# Nanobody replacements at the interface with Shewanella FliT

Target, the Shewanella flagellar chaperone FliT: MHHSQINTQNVVSTLDSLNEQMNEIIRQVTTLSIDNENIDFLVLKLQEFVGQRQLLLEALVADEQFVDRDYLQLQFSLTQACTEKANVFLLDRQALLHAGSNSQRHINVYKSIDANR

Starting nanobody: EVQLVESGGGLVQAGGSLRLSCAASGRTLSSFAIGWFRQAPGKERTFVARIIIIVDATYYADSVKGRFTISRDNAKNTVYLQMNSLKPEDTAIYYCAAEDYDYFGEPKTYWGQGTQVTVSS

Computed backbone of the complex, before any changes:
């Protein structure tokens, strides 16, 4: 594995910024009607932010100089909570589109992420 | 999904330079870590360089530190590997990889098809 020193202050500040952006998207999704197509794009953004957070968390775990394990545990928990909220919206969206028929291509864009778990 | 296309490989004399390009389509690179890997004939694919784009964190294998530089151009959705002071030992197929995590936290890697680099004595 590639164990290199990283700028942990930059990584921590970026994680905090991503968390703020994820919270704002969750707020937007919860205020929209479930039939709003913008939900699809907002869920995709949440998924991107989750991926970015996981990359940064792995980098902190690999950095032997970063010792704040409580911070890491908190950050993993925040990512999991966001993933669970996004999954609920995806399932609700899929159920709505299935009931409406002919919306299968919107579901395929998301590749039924939760259905394979 | 993301598709990656490498270019810039070729034949070069020892001590020379090449710049490899990894162009992405389908998604922007800002959501990934992008890596370069290489595979010499009969050997396993090995790590060369990596960049976590959102924080500009760069990593290099010990064998290439000081000679290779990874960089990006977000406007062109492209990552570069500048290879200087090339040695015959650098001869390999060079692969670009985009590293991501899926929605469930499982790692995913997207690979390009590779570009050949040959360094002659």
């Amino acid at each position: 594995m590639h164990h290199s020193q990283i700028n942990t202050q930059n990584v921590v500040s970026t994680l905090d910024s991503l968390n703020e952006q994820m919270n704002e998207i969750i707020r937007q999704v919860t205020t929209l009607s479930i039939d709003n197509e913008n939900i699809d794009f907002l869920v995709l953004k949440l998924q991107e932010f989750v991926g970015q957070r996981q990359l940064l968390l792995e980098a902190l775990v690999a950095d032997e100089q970063f010792v704040d394990r409580d911070y890491l545990q908190l950050q993993f928990s925040l990512t999991q909570a966001c993933t669970e909220k996004a999954n609920v919206f995806l399932l609700d969206r899929q159920a709505l589109l299935h009931a409406g028929s002919n919306s299968q291509r919107h579901i395929n864009v998301y590749k039924s992420i939760d259905a394979n778990r | 999904e993301v598709q990656l296309v490498e270019s810039g490989g070729g034949l070069v004399q020892a001590g020379g330079s090449l710049r490899l390009s990894c162009a992405a389509s389908g998604r922007t690179l800002s959501s990934f870590a992008i890596g370069w890997f290489r595979q010499a004939p009969g050997k396993e694919r090995t790590f060369v360089a990596r960049i976590i784009i959102i924080v500009d964190a760069t990593y290099y294998a010990d064998s290439v530190k000081g000679r290779f530089t990874i960089s990006r151009d977000n406007a062109k959705n492209t990552v570069y590997l500048q290879m200087n002071s090339l040695k015959p030992e650098d001869t390999a197929i060079y692969y670009c990889a985009a590293e991501d995590y899926d929605y469930f936290g499982e790692p995913k890697t997207y690979w390009g098809q590779g570009t050949q680099v040959t360094v002659s004595s």

The site is mostly helical. The nanobody's CDR1 lies against target E48, Q52 and L55, while CDR2 covers a largely hydrophobic patch around V11, T14, L18 and L56 and reaches the N-terminal loop. CDR3 meets target Q47, Q54, L55, E58 and T83. Residues are numbered sequentially along each chain, without an antibody numbering scheme.

Every structure and binding outcome here is a computed prediction, and nothing has been measured. Each mutant is built on and compared with the baseline, the best design up to that point. Replacements are always in the binder.

## CDR1 and CDR2 against the helices

F32T replaces a CDR1 phenylalanine that only grazes target L55. Predicted affinity decreases, and the mutant has no reliable pose. With so little direct contact, the ring may matter mainly as a support for its own loop.

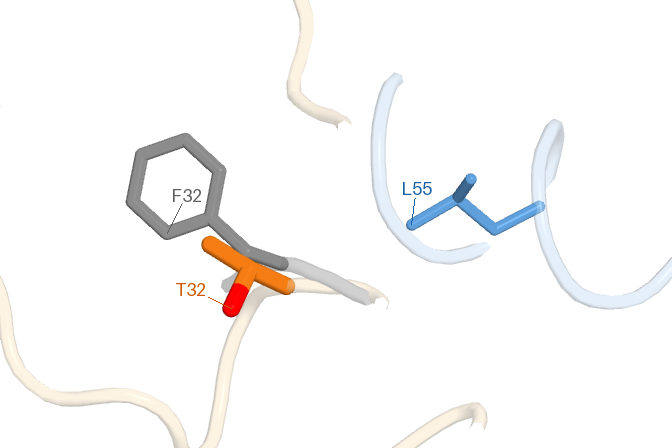
F32T near target L55, with the old side chain in gray, the new one in orange and target residues in blue. Dashes in these pictures mark polar contacts in a single prediction; the text counts only contacts that most of the models share.

V55Y alters a CDR2 valine that rests against target V11, T14 and L56 and hydrogen-bonds to N10 through its backbone. The modelled interface deteriorates sharply, leaving no dependable binding geometry. Tyrosine is probably too bulky for the space valine occupies.

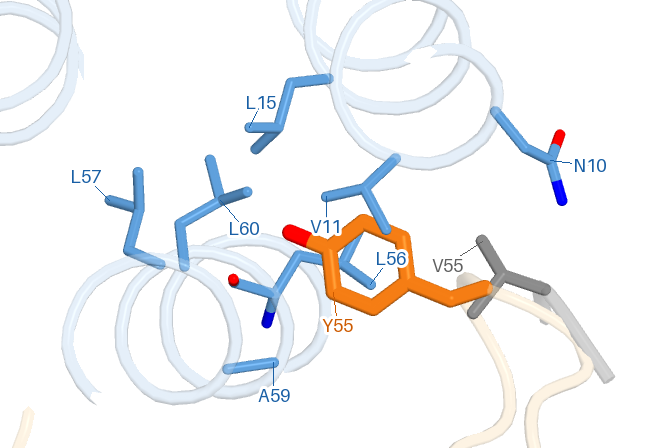
V55Y laid onto the earlier pose, with target residues including N10, V11 and L56.

S30Y changes a CDR1 serine whose backbone hydrogen-bonds to target Q52. The mutant is predicted to bind far more weakly and cannot be placed with confidence. A backbone bond could in principle survive the replacement, so the large ring may instead disturb the loop's shape.

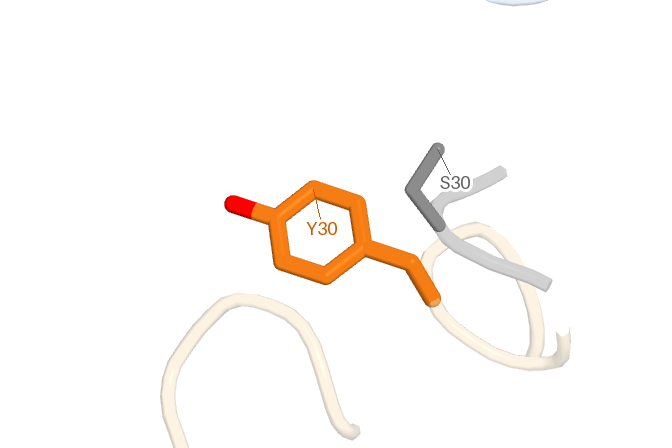
S30Y, with no target residue close enough to be drawn.

## CDR3 and the neighbouring loops

V55L+Y103N combines a replacement of the valine on target V11, T14 and L56 with one of the CDR3 tyrosine lying against Q47 and T83. Predicted affinity decreases steeply, again without a trustworthy pose. Leucine may crowd the CDR2 patch, or asparagine may offer too little nonpolar surface; the pair does not separate these possibilities.

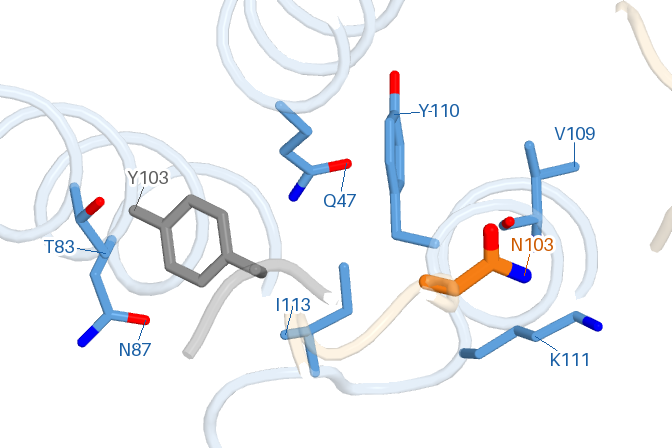
Y103N laid onto the earlier pose, with target residues including Q47, T83 and N87.

G105T adds a side chain to a CDR3 glycine in marginal contact with target Q54. The modelled interface deteriorates greatly, and the binder's placement becomes uncertain. Threonine branches right next to the backbone, which this loop may accommodate poorly.

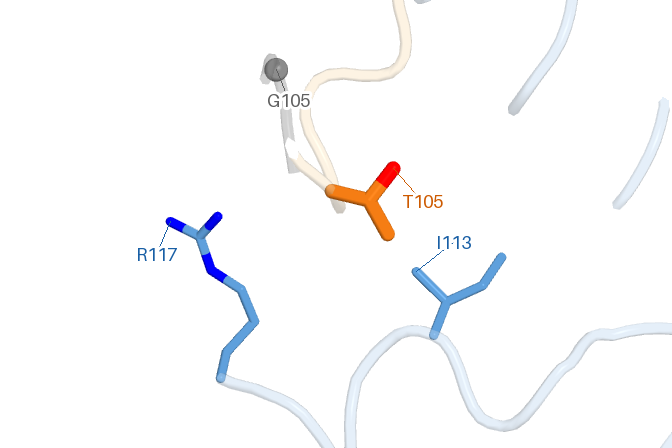
G105T laid onto the earlier pose, with target I113 and R117.

Y103L+P107K replaces the tyrosine on target Q47 and T83, together with a CDR3 proline that has no persistent target contact. The mutant is predicted to bind more tightly and becomes the baseline. Binder L103 settles against target Q47, V50 and A86, while K107 just reaches E58. A better hydrophobic fit and a favorable charge are both plausible, and neither replacement can be credited alone.

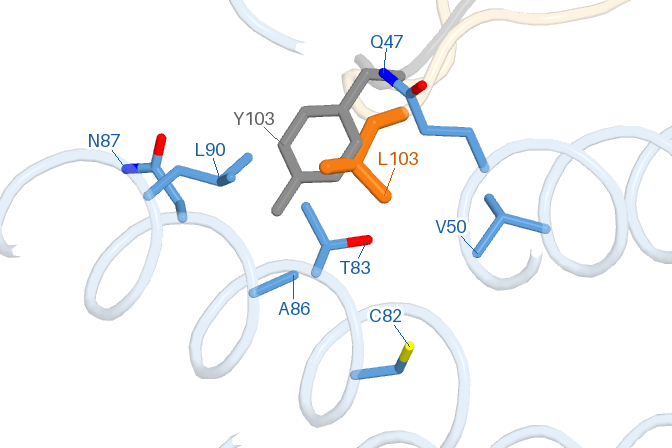
Y103L among target residues including Q47, V50, T83 and A86.

F32S+A57R changes the phenylalanine beside target L55 and a CDR2 alanine resting on target I6. Predicted affinity decreases. Binder S32 still grazes L55, and R57 brushes target I6, A59 and A62. The pose shifts, losing the bond from binder S30 to target Q52 and the contacts of binder F47 and Y59 with the N-terminal loop. Either a less supported CDR1 or the long arginine could be responsible.

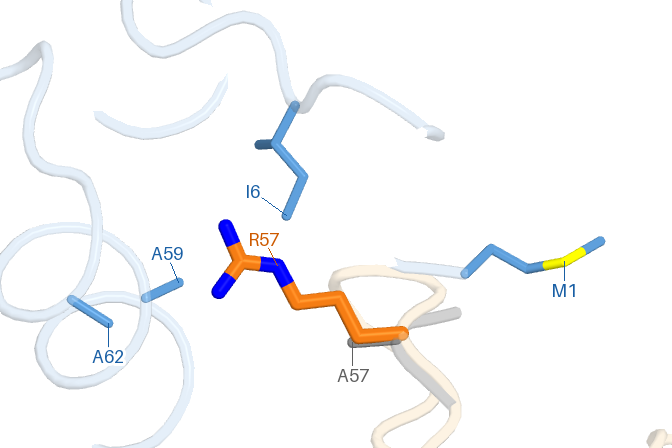
A57R near target M1, I6, A59 and A62, with the old binder laid onto the new pose.

G105L returns to the CDR3 glycine, which has no lasting target contact in this baseline. The modelled interface improves greatly, and the replacement is carried forward. Binder L105 packs against target Q54, Q80 and T83, and the L103 backbone gains a hydrogen bond to N87, although binder F47, Y59 and D62 lose contacts with the N-terminal loop. Leucine probably fills vacant space between helices. It is longer than threonine and branches farther from the backbone, which may explain their different outcomes, though the two are tested on different baselines.

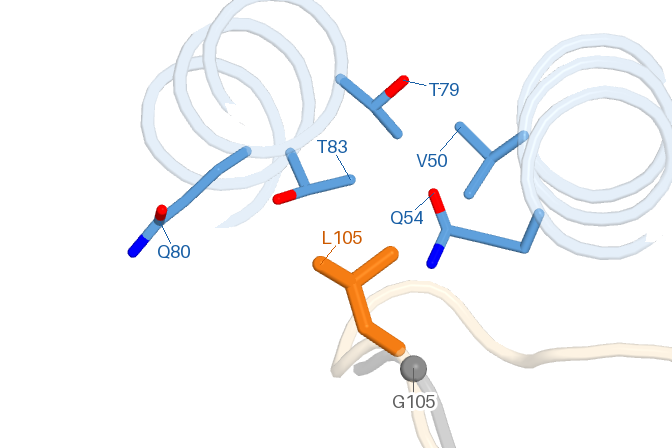
G105L with target V50, Q54, T79, Q80 and T83.

## Around the acidic helix, the N-terminal loop and N87

S31D places a carboxylate at a CDR1 position that touches target E48. The mutant is predicted to bind more weakly. The aspartate stays against E48, so repulsion between like charges is the likely cause. Contacts appear with target M1 and Q5, but binder I54 loses target L18 and binder L103 loses L46.

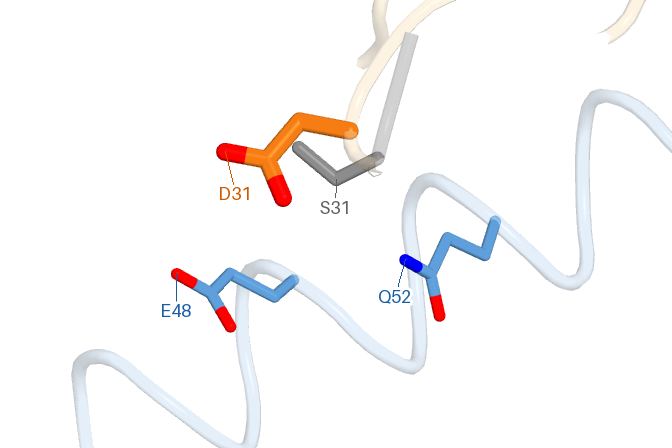
S31D beside target E48 and Q52.

T58M replaces a CDR2 threonine with no consistent target contact. Predicted affinity is essentially unchanged, and the baseline stands. The methionine only skims target Q5, while binder Y59 loses its contact with H3. The longer side chain apparently finds little to bury itself against.

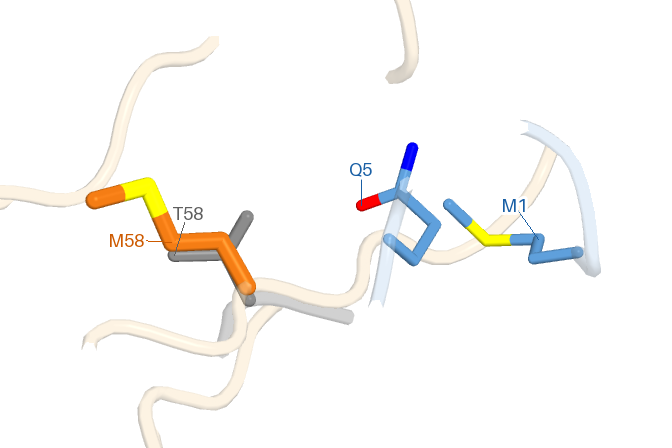
T58M near target M1 and Q5.

F32W+L103F enlarges both the ring beside target L55 and the leucine that packs against L46, Q47 and V50 and bonds through its backbone to N87. The modelled interface deteriorates severely. Binder W32 still touches L55 only lightly. F103 spreads onto target V43, T83, A86 and L90 but lacks the N87 bond, and binder E99 comes close to the like-charged target E58. Broader contact may come at the price of distorted loops, with either replacement possibly to blame.

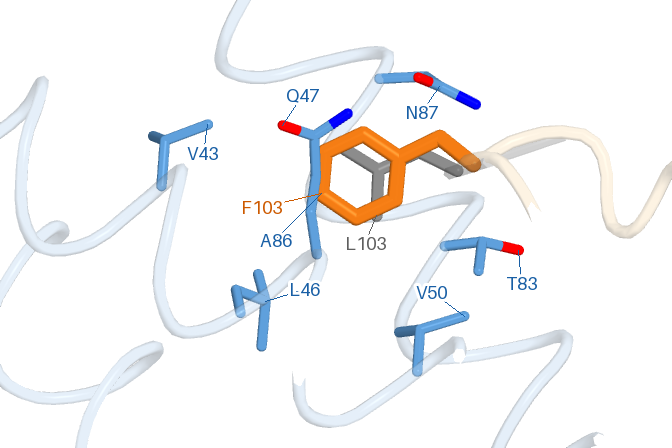
L103F among target residues including V43, L46, Q47, V50 and N87.

F104L changes a CDR3 phenylalanine lying against target N87. The mutant is predicted to bind about as tightly as the baseline and is not adopted. Leucine makes only faint contact with N87, suggesting that the ring's packing there contributes little.

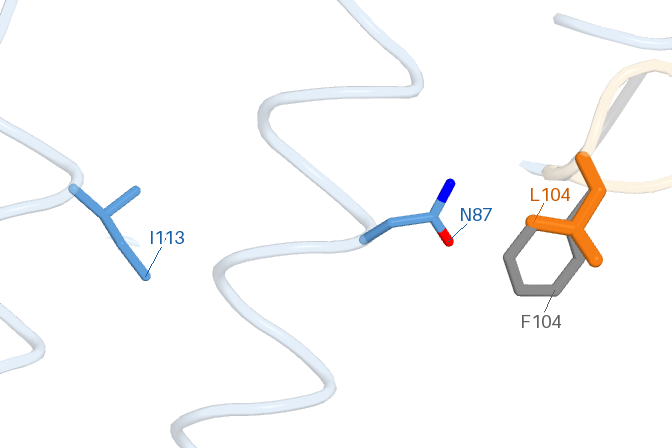
F104L with target N87 and I113.

Y59D replaces the CDR2 tyrosine that rests on target H3. Predicted affinity decreases. The aspartate makes only glancing contact with H3 and S4, and a short, charged group is probably a poor substitute for the broad ring against this loop.

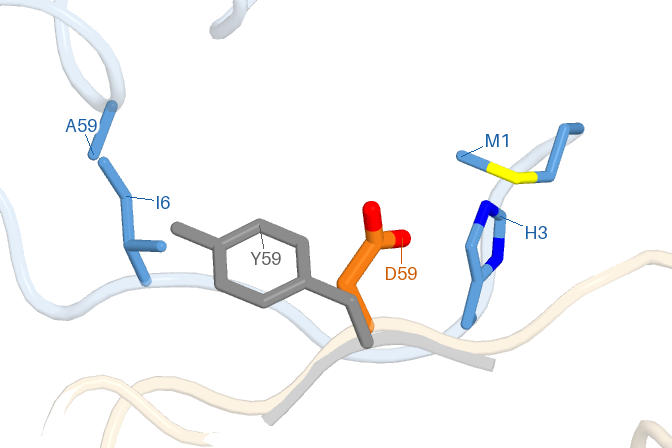
Y59D near target M1, H3, I6 and A59.

## The G51 to E58 face and its flanks

D100T removes a charge from a CDR3 position that has no stable target contact. The modelled interface improves, making this mutant the baseline. The threonine lightly touches target G51, and binder Y59 regains contact with S4. These small changes hardly explain the gain; removing a carboxylate near a helix bearing E48 and E58 may be what helps.

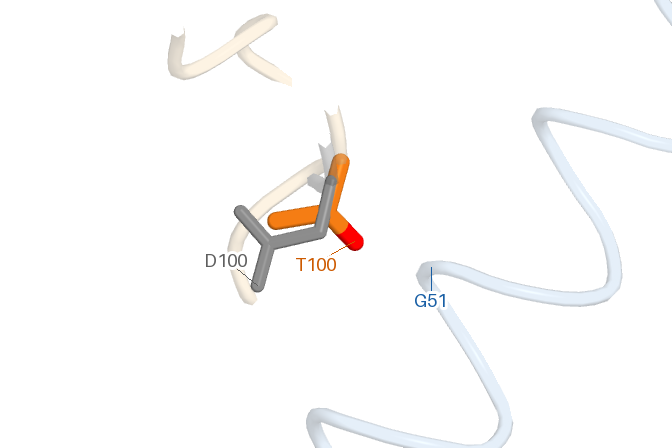
D100T beside target G51.

A57S+K107A alters a CDR2 alanine now grazing target Q5 and a CDR3 lysine that in this baseline forms a salt bridge with E58. The mutant is predicted to bind more weakly. Binder S57 brushes Q5 and I6, and Y59 gains contact with I6, but A107 has no sustained contact. The missing salt bridge is the likelier cause, although the serine's effect is not isolated.

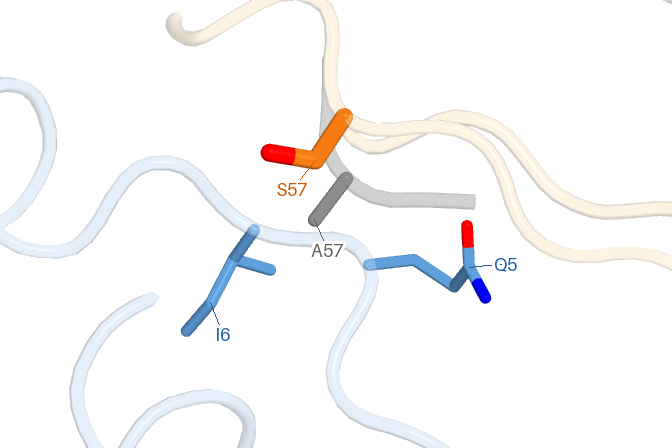
A57S with target Q5 and I6.

A33Y puts a large ring where a CDR1 alanine sits against target L55. Predicted affinity decreases drastically. The tyrosine still packs against L55 and binder D62 picks up target H2, but the baseline's salt bridge between binder R50 and target E58 disappears. The ring probably crowds a close-fitting part of the interface.

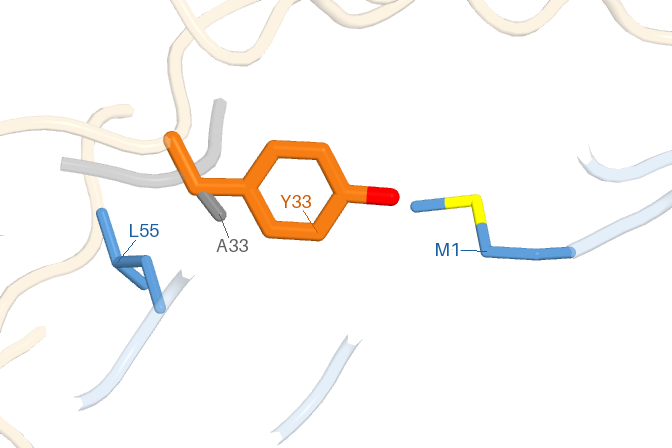
A33Y with target M1 and L55.

L103S shortens the leucine that lies against target L46, Q47 and V50 and makes a backbone bond to N87. The mutant is predicted to bind more weakly. Serine keeps that bond and adds another to N87, while binder S31 bonds to target E48 and L105 reaches T79. The leucine's packing is gone, however, and these gains apparently cannot compensate for it.

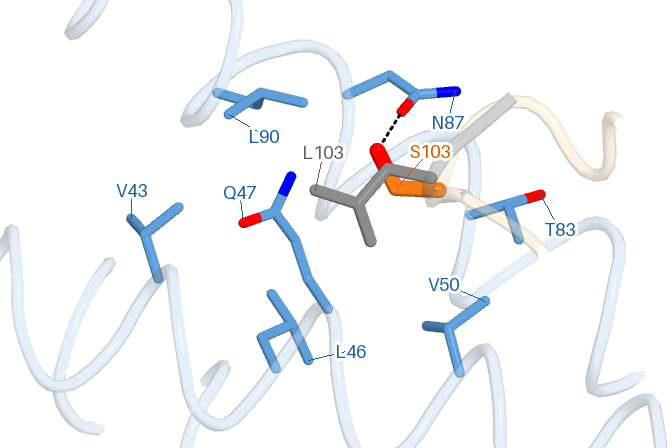
L103S among target residues including L46, Q47, V50 and N87.

F32W+I54P replaces the phenylalanine beside target L55 and the CDR2 isoleucine nestled among target T14, L18, Q52 and L56. The modelled interface deteriorates dramatically. Binder W32 remains marginal, P54 makes no durable contact, and the bond from S30 to target Q52 is lost, though binder I52 now meets L55. Losing the isoleucine's packing is a likely cause, but F32W appears only in strongly weakened pairs and may share the blame.

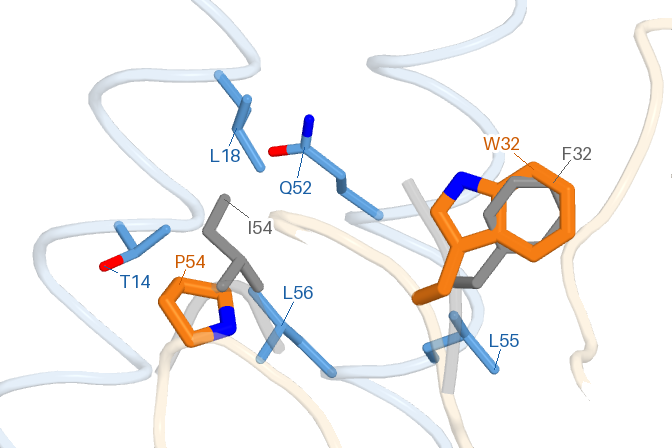
F32W+I54P with target T14, L18, Q52, L55 and L56.

## What FliT wants from a binder

The best design carries D100T+Y103L+G105L+P107K, all in CDR3. It has a confidently modelled interface and is predicted to bind far more tightly than the starting nanobody.

Final sequence: EVQLVESGGGLVQAGGSLRLSCAASGRTLSSFAIGWFRQAPGKERTFVARIIIIVDATYYADSVKGRFTISRDNAKNTVYLQMNSLKPEDTAIYYCAAETYDLFLEKKTYWGQGTQVTVSS

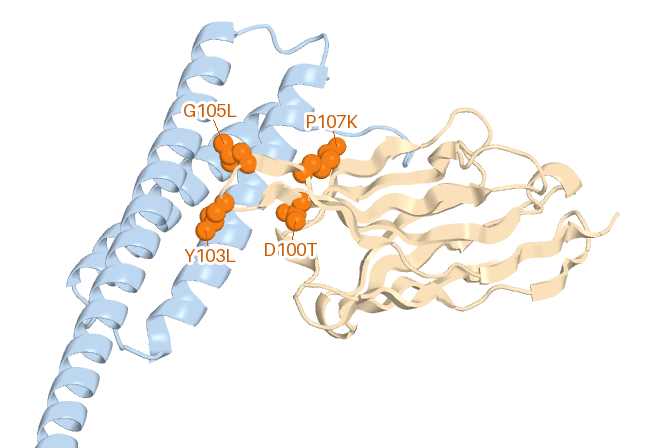
The whole final complex, with the target in pale blue, the binder in pale orange and side chains that differ from the start as orange spheres.

The predictions favor medium-sized aliphatic side chains against the helices. In CDR3, binder L103 covers target L46, Q47 and V50 while its backbone bonds to N87, and L105 meets Q54, Q80 and T83. In CDR2, binder I54 and V55 cover the patch formed by target V11, T14, L18 and L56. CDR1 fares best with small residues at 30, 31 and 33 and with its original F32.

Charge appears to matter too. Target E58 pairs with binder R50 and K107 and hydrogen-bonds to Y101, and neutral side chains are preferred to aspartate at binder positions 31, 59 and 100. Y59 suits the target's N-terminal loop, while positions 58 and 104 tolerate the replacements tested.

The predictions argue against bulky rings at binder positions 30, 33 and 55, small polar residues at 32 and 103, and a carboxylate facing target E48. Threonine at 105 and proline at 54 are also doubtful choices, the former tested only on the starting design and the latter only in a pair.